Engineer: The target is a leucine-rich repeat domain-containing protein from Salmonella enterica.

Target sequence: MFDLIKHLNENDIEHTVSDLGNITVTGNLDLRHVSGVDALPDNLTVVGALNLSYTSITNLPDNLTFSSLDLRDTSITNLPDNLTVGEVVFLSRSSTITIPDNFSGTTVFLDA

Starting minibinder: MSRSKYLEIRFRPGQSAERRLRVLERVLEFIMENPDEPEEYVDDILEEHLLRIFDSVSGEDQERILRMLEVLEELRRRRQQ

A model of the two together, with the target as the first chain:
Amino acid sequence: MFDLIKHLNENDIEHTVSDLGNITVTGNLDLRHVSGVDALPDNLTVVGALNLSYTSITNLPDNLTFSSLDLRDTSITNLPDNLTVGEVVFLSRSSTITIPDNFSGTTVFLDA
Amino acid sequence: MSRSKYLEIRFRPGQSAERRLRVLERVLEFIMENPDEPEEYVDDILEEHLLRIFDSVSGEDQERILRMLEVLEELRRRRQQ
Repeated sequence: MFDLIKHLNENDIEHTVSDLGNITVTGNLDLRHVSGVDALPDNLTVVGALNLSYTSITNLPDNLTFSSLDLRDTSITNLPDNLTVGEVVFLSRSSTITIPDNFSGTTVFLDA
Repeated sequence: MSRSKYLEIRFRPGQSAERRLRVLERVLEFIMENPDEPEEYVDDILEEHLLRIFDSVSGEDQERILRMLEVLEELRRRRQQ
């Protein structure tokens, strides 16, 4: 299982941890091409951009918060019903991901 | 058929021009962070969206759009080298 805290510390990525153990990354979190990213912790907040493209992740955690989210070239098939999105989710044009009706952000389809 | 086959932006119905501009800023930031990845024509499609909202935003936001268009011109120049 992916150890996000270890990754943040090893890469000097600014973050805080609440008394309940919930992680907030105060800027961007770029996990593109990082091996072993198969899951993220519940209640993760990324204040800026969260890049999960080209990772092995198959499910998003509960109560994920971000400004923008890059899911291109992942195996995710559904956005959760309760996903909080500030602005944008980036998807591959070939994506068959199911977008819930209550999704409040903008989806952008873009290939690389 | 729409020009969305290279870049497709699905705004929510009724979003204000100001909210659309914030989305377009995120798209530009994405392109700048991935300068070697985007397919051909992404810059043109983004420019088209920016011009479409230009008259609907404040003067301050119009100046922001002009700066974004300048960045897009620089990106085009790099890709043609």

Analyst: All structures and effects on binding described here come from computation, not experiment.

Engineer: What does E8->R + V23->Y do in the binder's strand and second helix?

Analyst: Predicted binding is weaker. R8 keeps the backbone hydrogen bond to target F109 but brings positive charge near target R93. V23 rests on target T106, while tyrosine also reaches E87, V88, S104 and G105, and binder V27 loses target V108. Repulsion or crowding could be responsible.

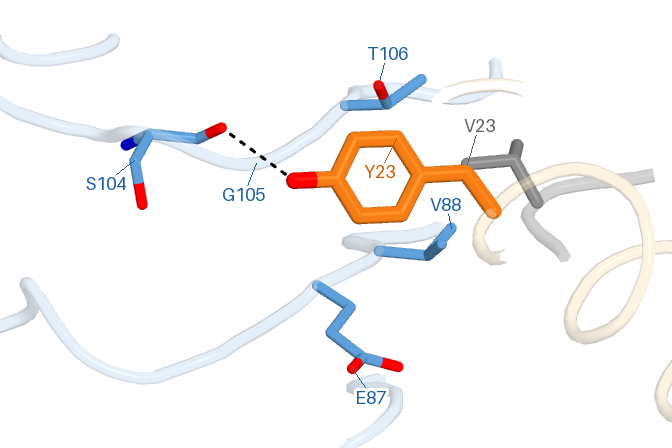
V23->Y, with the old side chain gray, the new one orange, and target E87, V88, S104, G105 and T106 blue. Throughout, dashed lines are the polar contacts of just the one model drawn; only those that persist from model to model count as bonds in the text.

Engineer: And V23->L alone?

Analyst: It also weakens predicted binding. Leucine keeps target T106 and adds E87, and binder Y6 gains contacts, but V27 again loses target V108. A larger residue here may disturb how the helix sits.

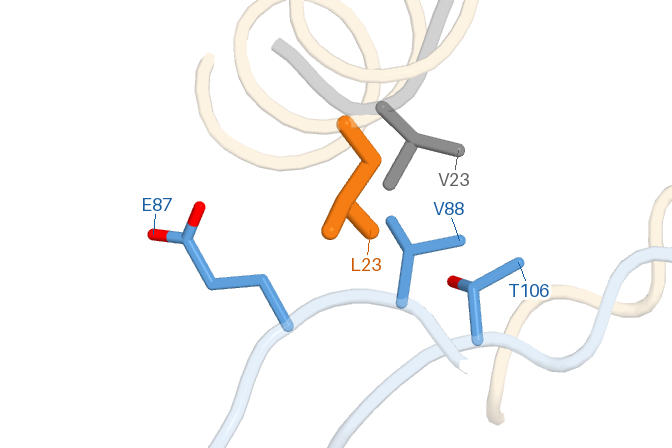
V23->L beside target E87, V88 and T106.

Engineer: What about R22->K, next door?

Analyst: Predicted binding is about the same. Lysine preserves arginine's salt bridge to target E87, so either positive side chain seems to serve. The starting sequence remains the working design.

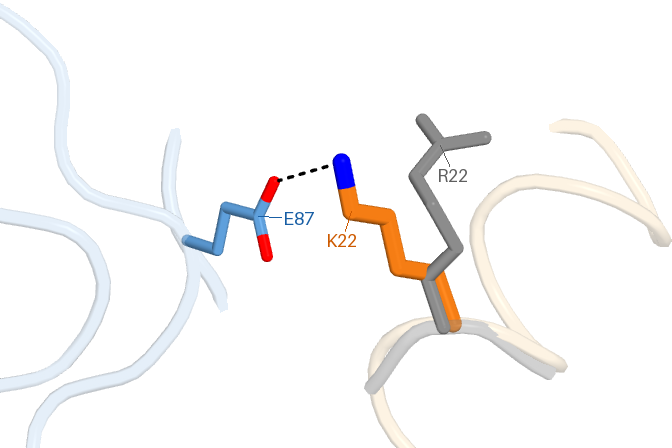
R22->K beside target E87.

Engineer: How does E8->R + V23->I fare?

Analyst: The pair gives weaker predicted binding. Position 8 still pairs with target F109, and isoleucine meets target T106 as valine does. The contacts don't explain the loss, and neither substitution is tested alone.

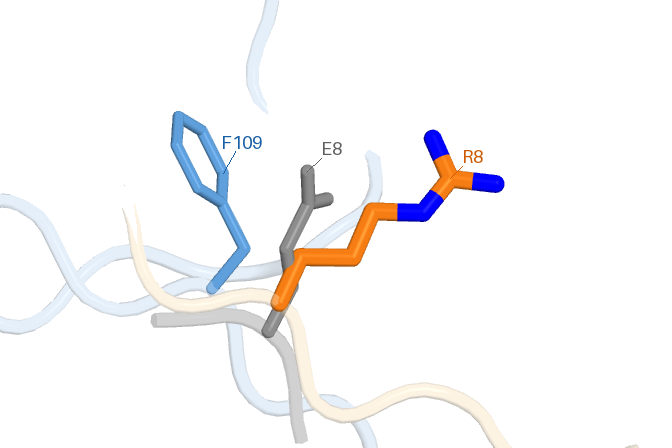
E8->R beside target F109.

Engineer: What happens with K5->A in the first helix?

Analyst: There is little change in predicted binding. The backbone hydrogen bond from K5 to target R93 gives way to glancing contact with R93 and D111, while binder R12 gains target G105. The lysine appears dispensable, though it stays.

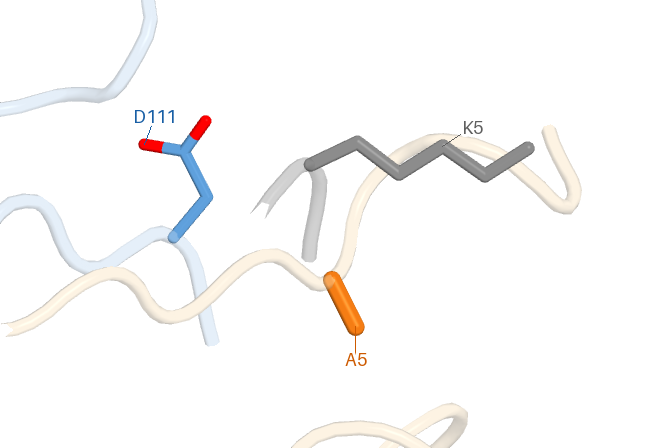
K5->A near target D111, with the old binder laid onto the new pose.

Engineer: And I9->K + E39->K, in the strand and a loop?

Analyst: Predicted binding is far weaker, and the binder cannot be placed reliably. I9 normally lies against target V108, whereas E39 has no lasting target contact. Putting a charge against that hydrophobic residue is a plausible cause, but this trial cannot separate the substitutions.

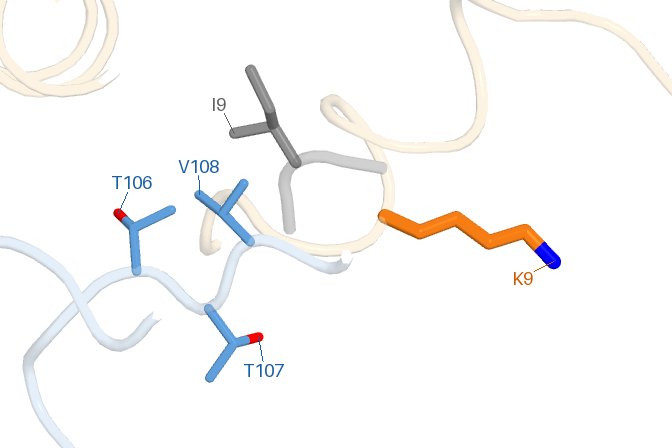
I9->K near target T106, T107 and V108, with the variant laid onto the earlier design's pose.

Engineer: What does E37->L do, in the loop after the second helix?

Analyst: It strengthens predicted binding and enters the working design. Glutamate's salt bridges to target R32 and R72 disappear, along with its contact to A112, and leucine only grazes R72. Elsewhere, binder E8 gains a salt bridge to target R93. The old bridges may not repay the cost of drawing glutamate out of water.

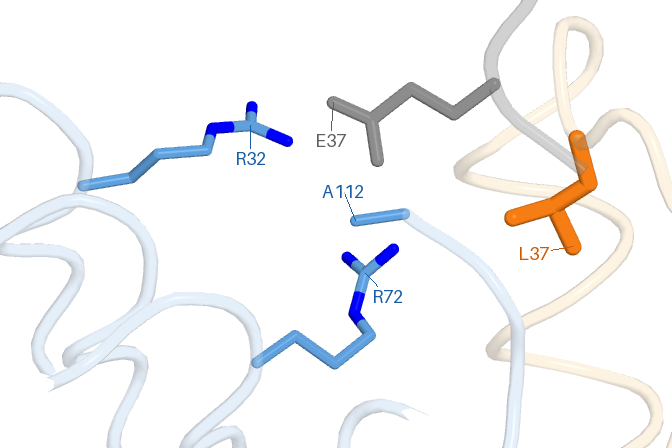
E37->L with target R32, R72 and A112.

Engineer: How about F30->V in the second helix?

Analyst: Predicted binding becomes far stronger, so this is carried forward too. Phenylalanine touches target D70, R72, F90 and L110, while valine keeps only F90. Binder V27 now reaches F90 as well, R26 hydrogen-bonds to target S68, and R22 replaces R26 in a salt bridge to target E87. The smaller side chain probably lets the helix settle better.

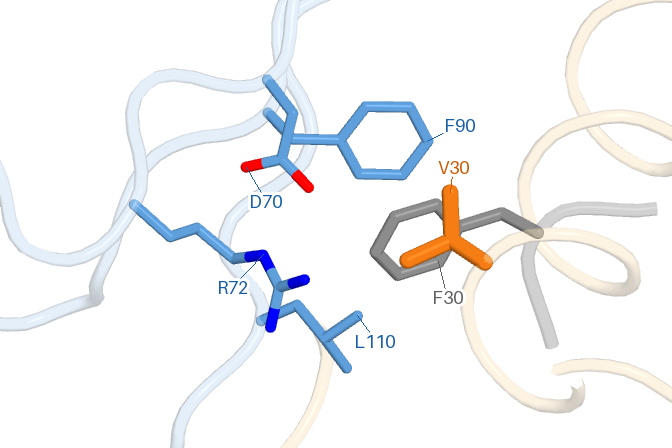
F30->V with target D70, R72, F90 and L110.

Engineer: And V30->H at the same position?

Analyst: That makes predicted binding far weaker. Histidine retains target F90 and adds a hydrogen bond to D70, but binder R26 loses target S68 and F90, and R19 loses its bond to the target G86 backbone. Like phenylalanine, it may be too bulky for its neighbors to sit well. V30 stays.

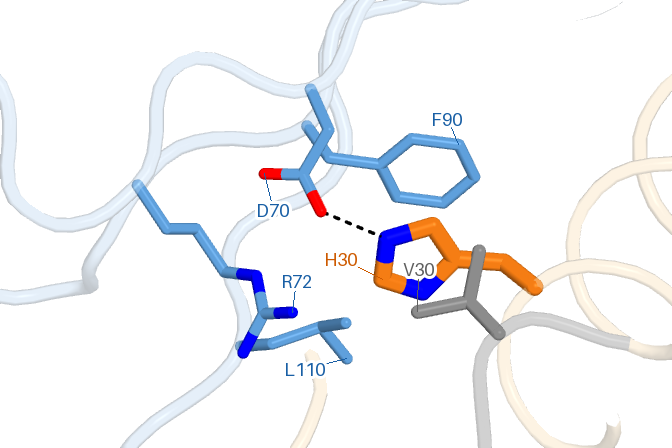
V30->H with target D70, R72, F90 and L110.

Engineer: What comes of I45->V in the third helix?

Analyst: Predicted binding holds level. Neither side chain makes consistent contact with the target, which fits the indifference to losing one carbon. I45 is retained.

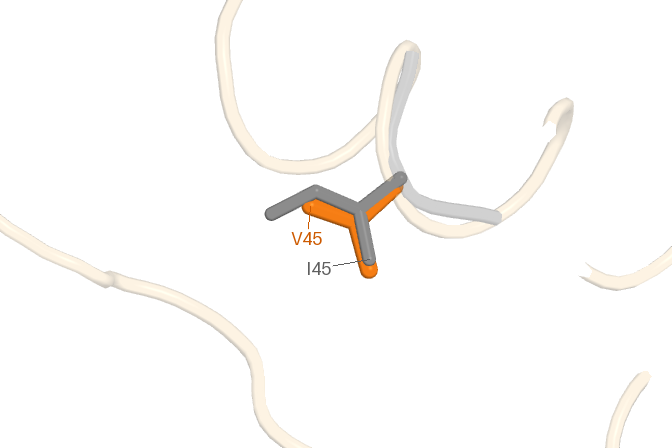
I45->V, with no target residue close enough to draw.

Engineer: What about F11->I, just past the strand?

Analyst: Binding is predicted to be weaker. Phenylalanine lies against target T106, which isoleucine hardly reaches, and binder N34 loses its hydrogen bond to target R72. E8 gains contacts with target R93 and F109, apparently without making up for the missing ring.

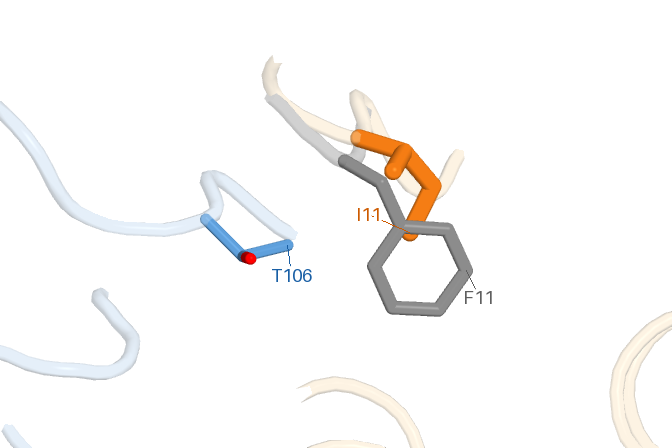
F11->I beside target T106.

Engineer: How does I9->N turn out?

Analyst: It leaves predicted binding far weaker. Isoleucine's packing against target V108 shrinks to a light touch on T107 and V108, and binder N34 and P38 lose target R32 and A112, respectively. This single substitution suggests that position 9 needs a hydrophobic side chain, consistent with the lysine trial.

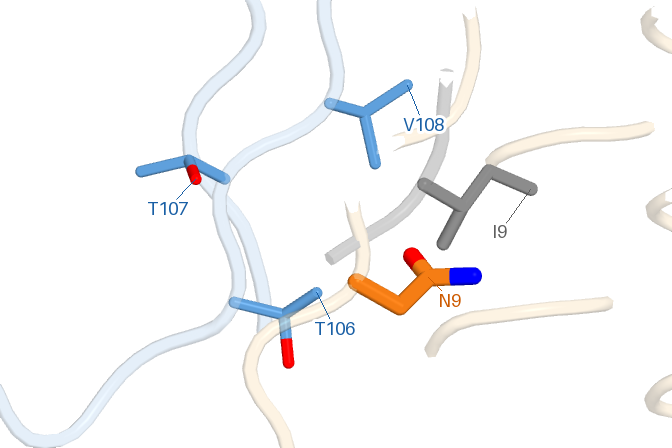
I9->N with target T106, T107 and V108.

Engineer: And F11->M?

Analyst: Weaker predicted binding follows, so F11 stays. Methionine does maintain contact with target T106, but binder N34 again loses target R72. Both hydrophobic replacements fall short, suggesting that the flat, rigid ring matters.

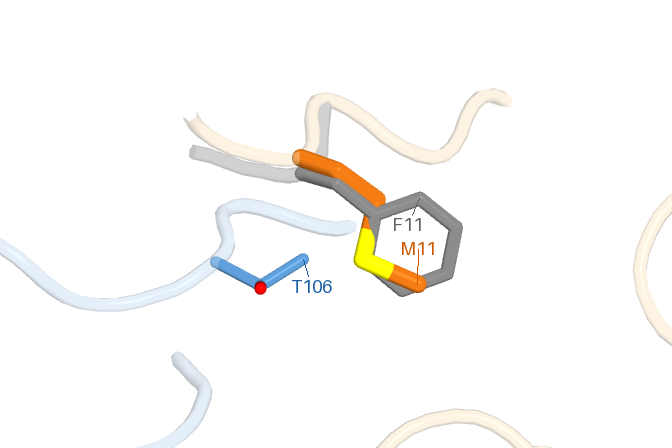
F11->M beside target T106.

Engineer: What does R10->F do in the strand?

Analyst: Predicted binding is essentially unchanged, and R10 is kept. Both residues lean on target F109 and form a backbone hydrogen bond with target T107. That bond needs no particular side chain, which may explain the tolerance.

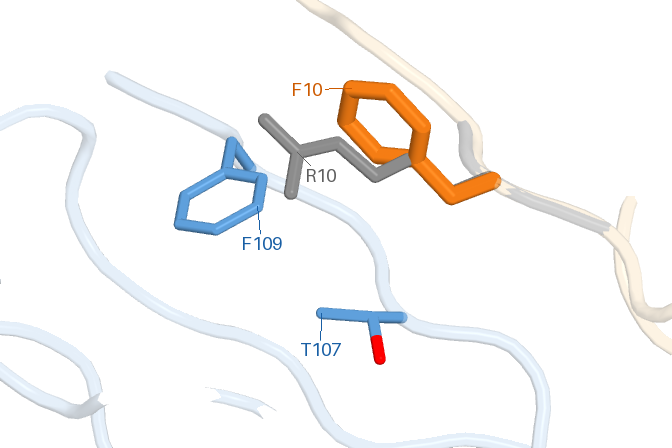
R10->F with target T107 and F109.

Engineer: What about S4->D + L37->A?

Analyst: Predicted binding is stronger, and both join the working design. Position 4, in the first helix, only brushes target R93 either way. L37, by now resting on target L110, becomes an alanine with no regular target contact. Binder N34 and P38 also lose contacts, while E8 gains packing against target F109. These shifts offer no clear explanation.

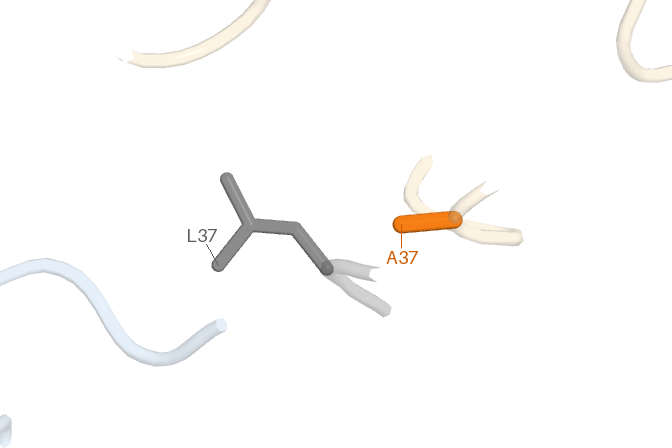
L37->A, with the old binder laid onto the new pose and no target residue close enough to draw.

Engineer: And putting serine back with D4->S?

Analyst: Predicted binding stays about level, with either residue just skimming target R93. This points to L37->A as the source of the previous gain. D4 remains.

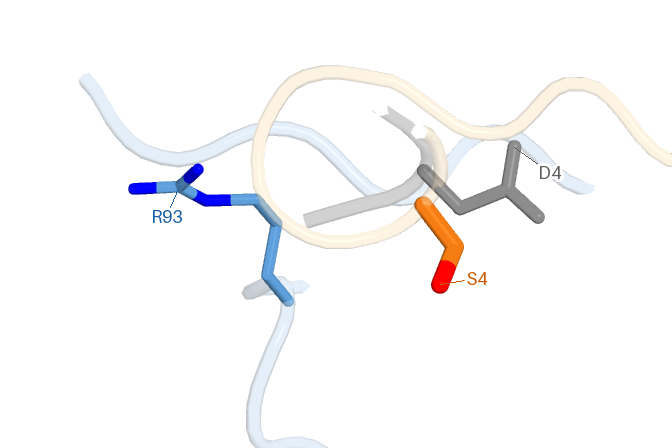
D4->S near target R93.

Engineer: Which design is best overall?

Analyst: The one carrying S4->D + F30->V + E37->A. Its predicted binding is far stronger than the start's, and its interface is modelled with confidence.

Final sequence: MSRDKYLEIRFRPGQSAERRLRVLERVLEVIMENPDAPEEYVDDILEEHLLRIFDSVSGEDQERILRMLEVLEELRRRRQQ

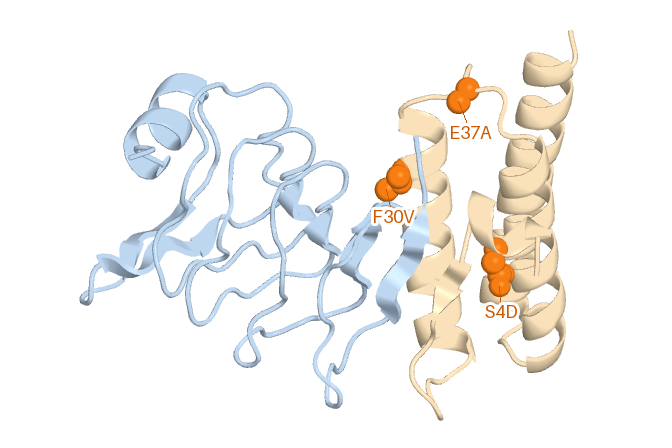
The final complex, with the target pale blue, the binder pale orange and side chains that differ from the start as orange spheres.

Engineer: So what does this target want from a binder?

Analyst: The predictions favor a strand whose positions 8 and 10 pair through the backbone with target F109 and T107, with hydrophobic I9 against target V108 and aromatic F11 against target T106. Binder L7 and V42 cover target L110.

Along the second helix, they favor small valines at 23 and 30, facing target T106 and F90, with R26 reaching target S68. Either arginine or lysine at 22 can pair with target E87. At loop position 37, alanine appears preferable to leucine, and leucine to glutamate.

They argue against polar residues at 9, losing the ring at 11, and extra bulk at 23 or 30, even when it adds contacts. Arginine at 8 is doubtful, though never tested alone.